Changing an antibody Fv against the phosphocarrier protein HPr

The target, HPr from Mycoplasmatota: MEREFVVTNEQGIHARPATKLVQLANDFSADLDLLYKGSTVDLKSIMGVLSLGVTRGSLVVIRANGEDENEAIKQITKFFQELNN

The starting Fv, numbered sequentially along each chain: VH: DVQLQESGPSLVKPSQTLSLTCSVTGDSITKNNQSWIRKFPGNRLEYMGYVNLDGLSTYNPSLKSRISITRDTSKNQYYLDLNSVTTEDTATYYCANRNSKYWGQGTLVTVSA VL: DIVLTQSPATLSVTPGNSVSLSCRASQSVDYRLHWYQQKSHESPRLLIKYVSSLMSGIPSRFRGRGRGTRFRLSINSVETEDFGMYFCQQREWEPLTFGGGTKLEIK

Predicted structure:
Amino acid sequence: MEREFVVTNEQGIHARPATKLVQLANDFSADLDLLYKGSTVDLKSIMGVLSLGVTRGSLVVIRANGEDENEAIKQITKFFQELNN
Amino acid sequence: DVQLQESGPSLVKPSQTLSLTCSVTGDSITKNNQSWIRKFPGNRLEYMGYVNLDGLSTYNPSLKSRISITRDTSKNQYYLDLNSVTTEDTATYYCANRNSKYWGQGTLVTVSA
Amino acid sequence: DIVLTQSPATLSVTPGNSVSLSCRASQSVDYRLHWYQQKSHESPRLLIKYVSSLMSGIPSRFRGRGRGTRFRLSINSVETEDFGMYFCQQREWEPLTFGGGTKLEIK
């Protein structure tokens, strides 16, 4: 399952929101990937997520695969809605 | 199919180091954060800390000068070391993954002279 | 640290009746609150993620609601297998913290 998100937060996915996103990702058993500009990282790795340098206006794709993939995508969607507000 | 099992001593003397092992089968410990949680007499639960899948550890500040959580990925095990224990560290110790889906059975550790 | 206050400490109920357990946070945890059950001689069991999302295999008689600082766990028509301890846990702020628990016991 994949879902696209546009990051409209002024500072992008920097250390504070990256930490929150990784903590959220670690609540799920599903494999979770963050895709950006041809790179793929494990969404559960803080080092991986920070390495992408996702900035304001960026399009990212979240890929979820596992028994709780639907709940994971639901909660990640809420995360981006809150981040972009 | 995923199982966690705590092992280690059931009795530790004050001022010594409490050392526990969590053995994991059915999945790799590198896929998720791995946690230690303890339950005191009187049913109070405390989240002690975790080691993340990058091998970095985060600790409850109340324990940070005394606690170490480490892992050995080749054995699929992770460890708790708690230094300078007192009788107030008497508790049932659980290993669990951070997503809280899988828990060990728990092991009672008594700190007594 | 975020303090979670659960009330009542003990709740006596006749099987078949419904109950509601309270959890109050010392500051907002938004919707990042989980519920656990622990029966005698067992490890804690995750019942509900994110206020209202039931874990697989948890009966629909369990229901959670709330946001911010006030949360409730409801059990409609309590069954004998439901007796035990119930803990809330917040996951918004490090360190993660648990409530003091509510003991659900037979009346």

All structures and effects on binding described here are computer predictions, not measurements.

1. What happens with L to F at heavy position 53 and D to L at light position 30? Heavy L53, in CDR-H2, rests against target K44 and S45, while light D30, in CDR-L1, sits near the like-charged target E82. Prediction: The design ranks about level with the start, which remains the reference. Heavy F53 packs against K44 alone, and heavy N32 loses its hydrogen bond to K44, perhaps offsetting any relief from charge repulsion.

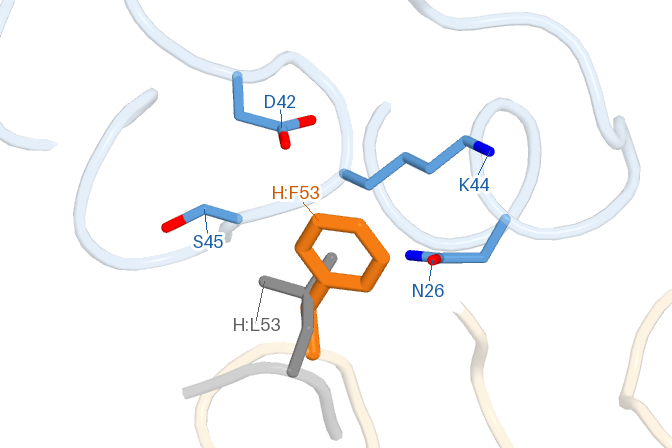
L to F at heavy position 53 near target K44 and S45, with the old side chain gray, the new one orange and target residues blue. Only one of the repeated predictions is pictured each time, with dashes for its possible hydrogen bonds; some don't hold up in repeat predictions, and the text doesn't count them.

2. What about L to T at heavy position 53, again with D to L at light position 30? The same packing and charge pairing are involved. Prediction: The modelled interaction is essentially unchanged, and the reference stays. Heavy T53 trades packing for a hydrogen bond to the target K44 backbone, possibly an even exchange.

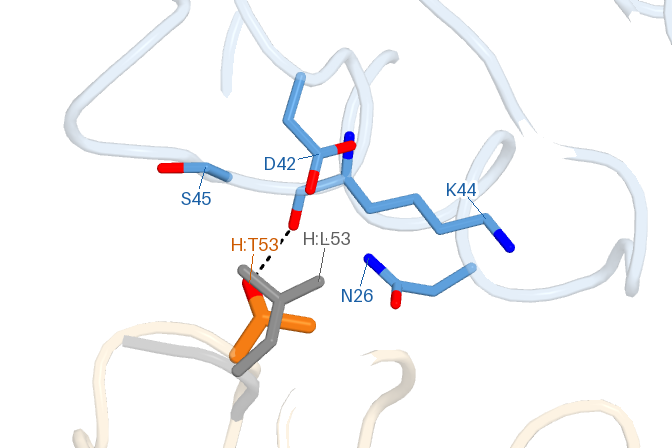
L to T at heavy position 53, with target N26, D42, K44 and S45.

3. How do R to Y at heavy position 98 and Y to W at light position 31 fare? Heavy R98, in CDR-H3, only grazes target Q23, N26 and D27; light Y31, in CDR-L1, lies against target K78. Prediction: This design is a better predicted binder and becomes the reference. Heavy Y98 packs against target F28 and S29. Light W31 keeps K78, reaches E82 and hydrogen-bonds to Q75. Both rings probably cover more surface, though their contributions cannot be separated.

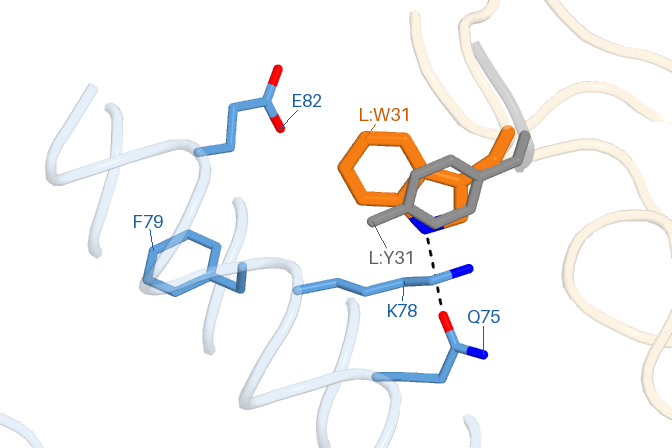
Y to W at light position 31, with target Q75, K78, F79 and E82.

4. What follows from N to F at heavy position 33 and L to Y at light position 96? Heavy N33, in CDR-H1, touches target N26 and makes a backbone hydrogen bond to it. Light L96, in CDR-L3, has no lasting contact. Prediction: The modelled interaction gets stronger, and both changes enter the reference. Heavy F33 keeps the N26 contacts and adds target V22, a hydrophobic partner suited to its ring. Light Y96 just brushes target Q23, which gains a hydrogen bond from heavy Y50. A closer fit along this helix may explain the gain.

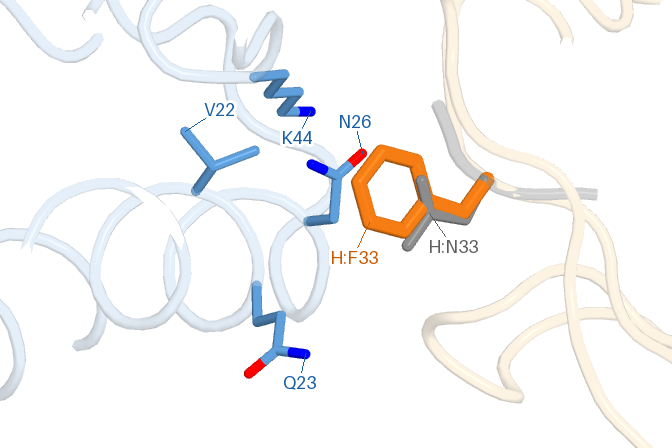
N to F at heavy position 33, with target V22, Q23, N26 and K44.

5. What do D to N at heavy position 54 and E to D at light position 92 do? Heavy D54, in CDR-H2, lies against target M47; light E92, in CDR-L3, makes a backbone hydrogen bond to target K20. Prediction: The pair is predicted to impair binding and is dropped. Both contacts survive, so they do not explain the decline. One acid loses its charge and the other is shortened, and either could matter.

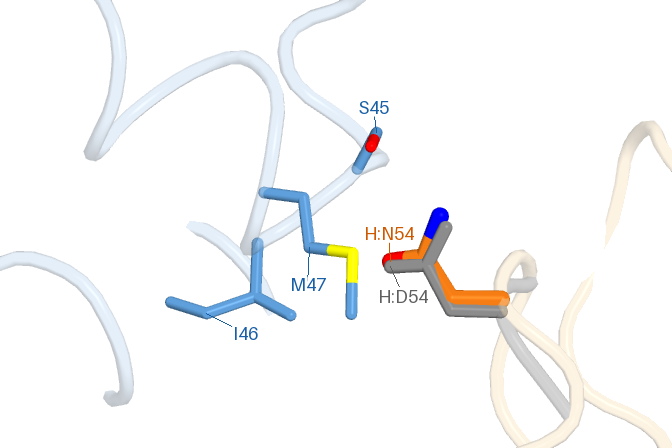
D to N at heavy position 54, with target S45, I46 and M47.

6. How does the design respond to K to R at heavy position 101 and E to L at light position 94? Heavy K101, in CDR-H3, forms a salt bridge with target E67, and light E94, in CDR-L3, hydrogen-bonds to target Q23. Prediction: It ranks far lower, so the reference stands. Heavy R101 keeps the bridge, but light L94 loses touch with the target. Leucine's inability to hydrogen-bond through its side chain is a plausible cause, though neither change is isolated.

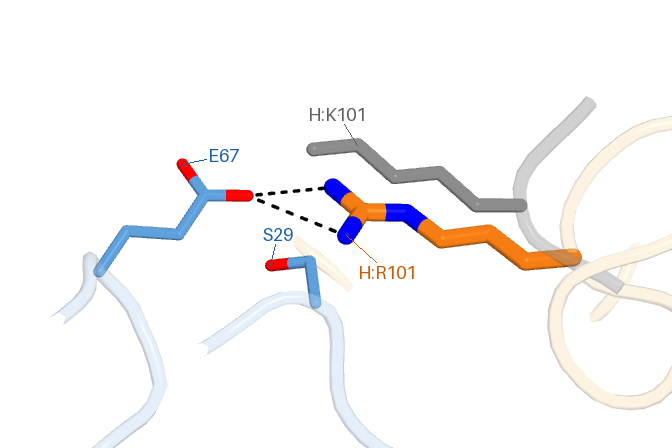
K to R at heavy position 101, with target S29 and E67.

7. What is the effect of D to L at heavy position 54 alone? The aspartate sits against target M47. Prediction: The result is a much poorer predicted binder and is set aside. Heavy L54 still touches M47, but heavy F33 loses its packing on target V22 and its backbone bond to N26. Together with design 5, this suggests that the aspartate helps seat the binder, despite its hydrophobic neighbour.

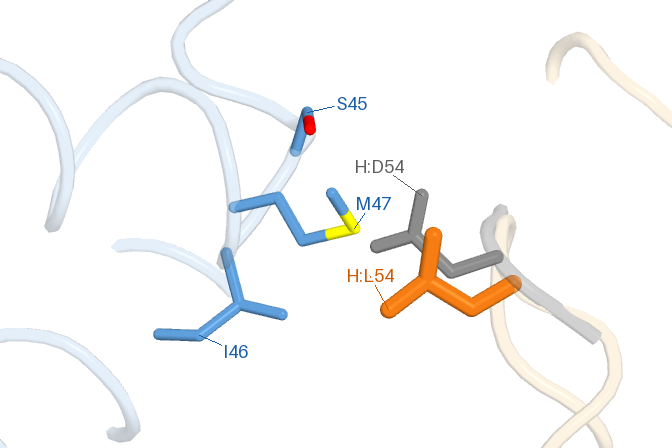
D to L at heavy position 54, with target S45, I46 and M47.

8. What comes of F to L at heavy position 33 and R to F at light position 91? Heavy F33 covers target V22 and N26, while light R91, in CDR-L3, forms a salt bridge with target D27. Prediction: The modelled interaction gets far weaker, and neither change is kept. No reliable bound arrangement emerges, so new contacts cannot be described. Losing the ring, the positive charge or both may be responsible.

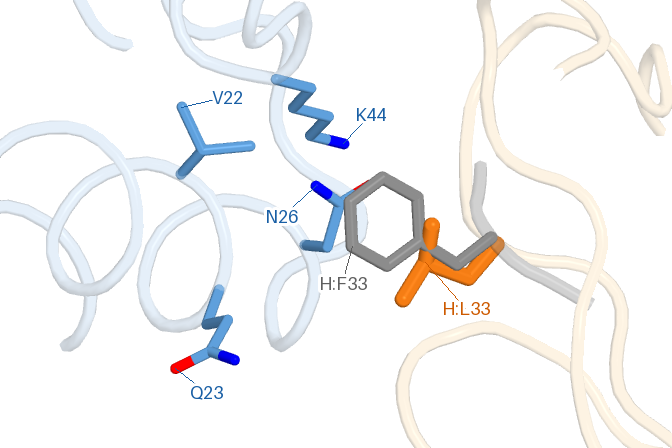
F to L at heavy position 33, with target V22, Q23, N26 and K44.

9. How does Y to W at light position 50 compare? This CDR-L2 tyrosine nestles among target L24, D27, F28 and Q75 and hydrogen-bonds to D27. Prediction: The design ranks lower, and the tyrosine stays. Light W50 also reaches target E71 but lacks the D27 bond, and neighbouring light K49 loses its salt bridge with target D68. The larger ring seems to unsettle a site suited to tyrosine's size and hydroxyl.

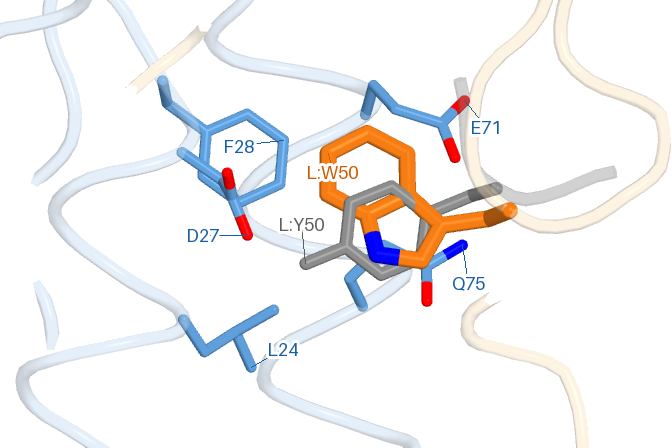
Y to W at light position 50, with target L24, D27, F28, E71 and Q75.

10. What happens with N to S at heavy position 99 and D to L at light position 30? Heavy N99, in CDR-H3, touches target D27, and light D30 still faces target E82. Prediction: These changes are predicted to improve binding and join the reference. Heavy S99 stays on D27, light L30 makes no steady contact, and heavy N32 gains hydrogen bonds to the backbone of target N26 and F28. The smaller serine may allow a closer approach. Removing the repulsion may also help, although designs 1 and 2 include that change without a net gain.

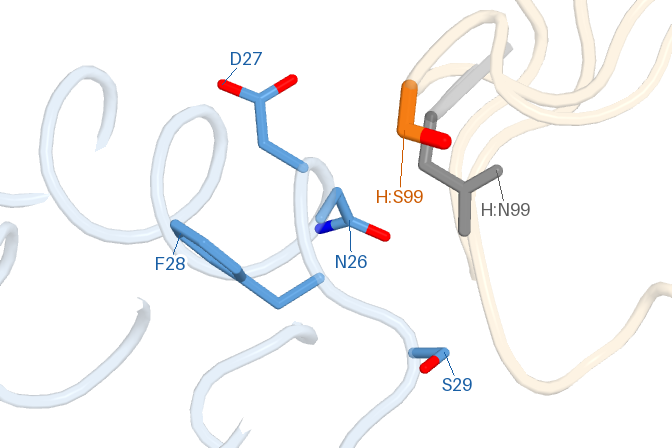
N to S at heavy position 99, with target N26, D27, F28 and S29.

11. What about Y to S at heavy position 50 and E to N at light position 94? Heavy Y50, in CDR-H2, and light E94 both hydrogen-bond to target Q23. Prediction: The design falls far below the reference and is discarded. Neither replacement holds on to the target, and heavy N32 loses its recently gained bonds. The shorter side chains, though polar, probably cannot reach Q23.

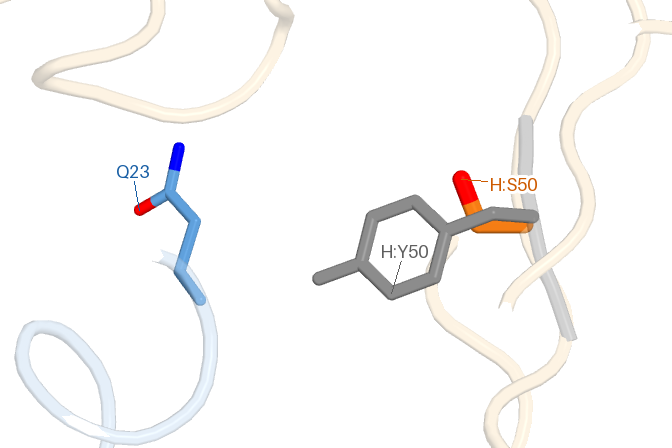
Y to S at heavy position 50, with target Q23.

12. What does N to D at heavy position 52 do? This CDR-H2 residue only skims target I46. Prediction: The rank hardly moves, and the reference is retained. Heavy D52 makes the same faint contact, so the added charge apparently finds little to attract or repel.

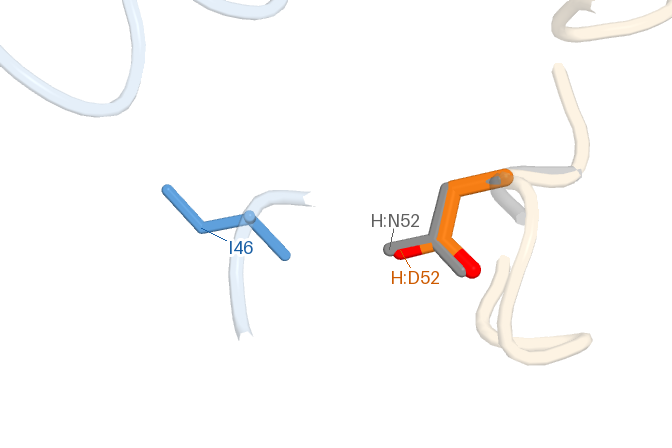
N to D at heavy position 52, with target I46.

13. How do L to E at heavy position 53 and Y to T at light position 96 fare? Heavy L53 rests against target K44 and S45, and light Y96 now hydrogen-bonds to target Q23. Prediction: Binding is predicted to be greatly impaired, so both are dropped. Heavy E53 keeps the packing and bonds to the S45 backbone, but sits near the negative target D42. Light T96 loses Q23. Repulsion and the missing bond could each contribute.

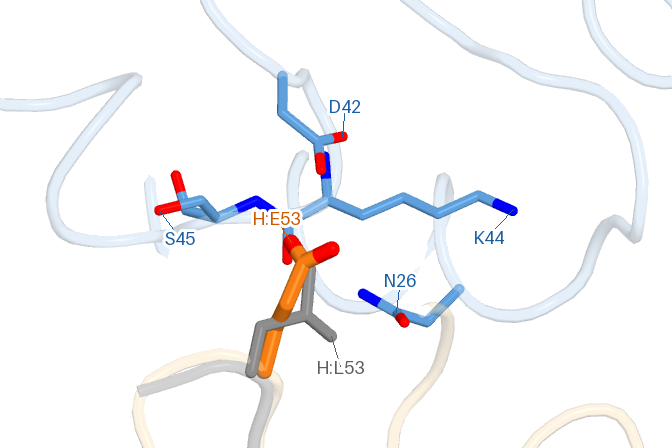
L to E at heavy position 53, with target N26, D42, K44 and S45.

14. What is the effect of R to K at light position 91? The arginine pairs with target D27. Prediction: The design ranks higher and becomes the reference. Light K91 keeps the salt bridge, and light K49 regains its own with target D68. The slimmer lysine may supply the charge while letting nearby residues settle better.

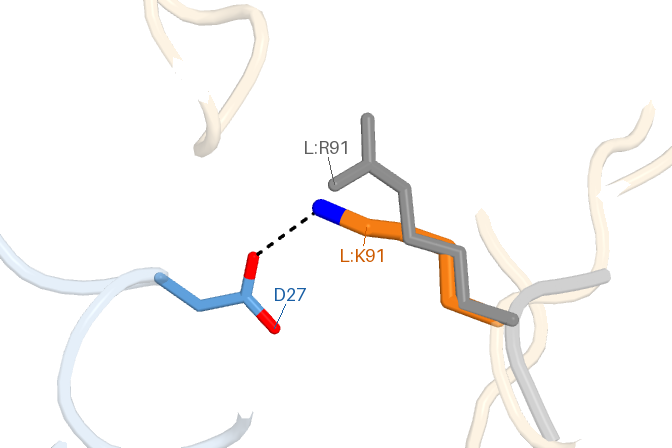
R to K at light position 91, with target D27.

15. What follows from L to T at heavy position 53 and E to F at light position 92? Heavy L53 lies on target K44 and S45; light E92 holds target K20 through a salt bridge and a backbone hydrogen bond. Prediction: The modelled interaction stays about as strong, and the reference is unchanged. Heavy T53 touches K44 and bonds to its backbone. Light F92 keeps the backbone bond and packs against K20, which may make up for the lost bridge.

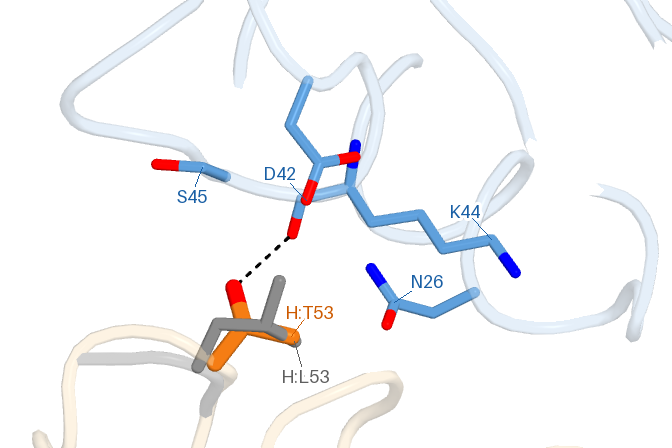
L to T at heavy position 53, with target N26, D42, K44 and S45.

Design 14 is the best overall, a far better predicted binder than the start, with a confidently modelled interface. It carries heavy F33, Y98 and S99 and light L30, W31, K91 and Y96.

Its sequence: VH: DVQLQESGPSLVKPSQTLSLTCSVTGDSITKNFQSWIRKFPGNRLEYMGYVNLDGLSTYNPSLKSRISITRDTSKNQYYLDLNSVTTEDTATYYCANYSSKYWGQGTLVTVSA VL: DIVLTQSPATLSVTPGNSVSLSCRASQSVLWRLHWYQQKSHESPRLLIKYVSSLMSGIPSRFRGRGRGTRFRLSINSVETEDFGMYFCQQKEWEPYTFGGGTKLEIK

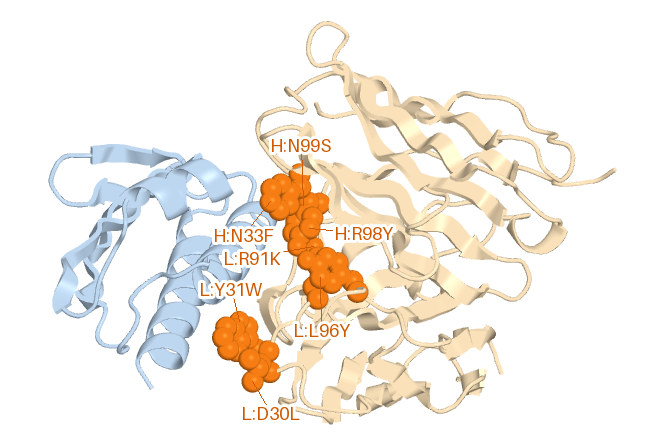
The final complex, with the target pale blue, the binder pale orange and side chains that differ from the start as orange spheres.

What does this target want from a binder? The predictions favor aromatic cover along the target helix from V22 to D27, through heavy F33 and Y98 and light Y50, with light W31 on the helix bearing Q75, K78 and E82. They favor side chains long enough to hydrogen-bond to target Q23: heavy Y50 and light E94 and Y96. Positive charges suit the target's acids, with light K91 at D27, light K49 at D68 and heavy K101 at E67. A small residue at heavy 99 and an aspartate at heavy 54 also appear to fit, while heavy 52 and 53 and light 92 allow some variation.

The predictions disfavor leucine at heavy 54 and tryptophan at light 50. On the less certain evidence of paired changes, they also argue against shortening the partners of target Q23, placing an acid near target D42, or giving up the heavy 33 ring together with the light 91 charge.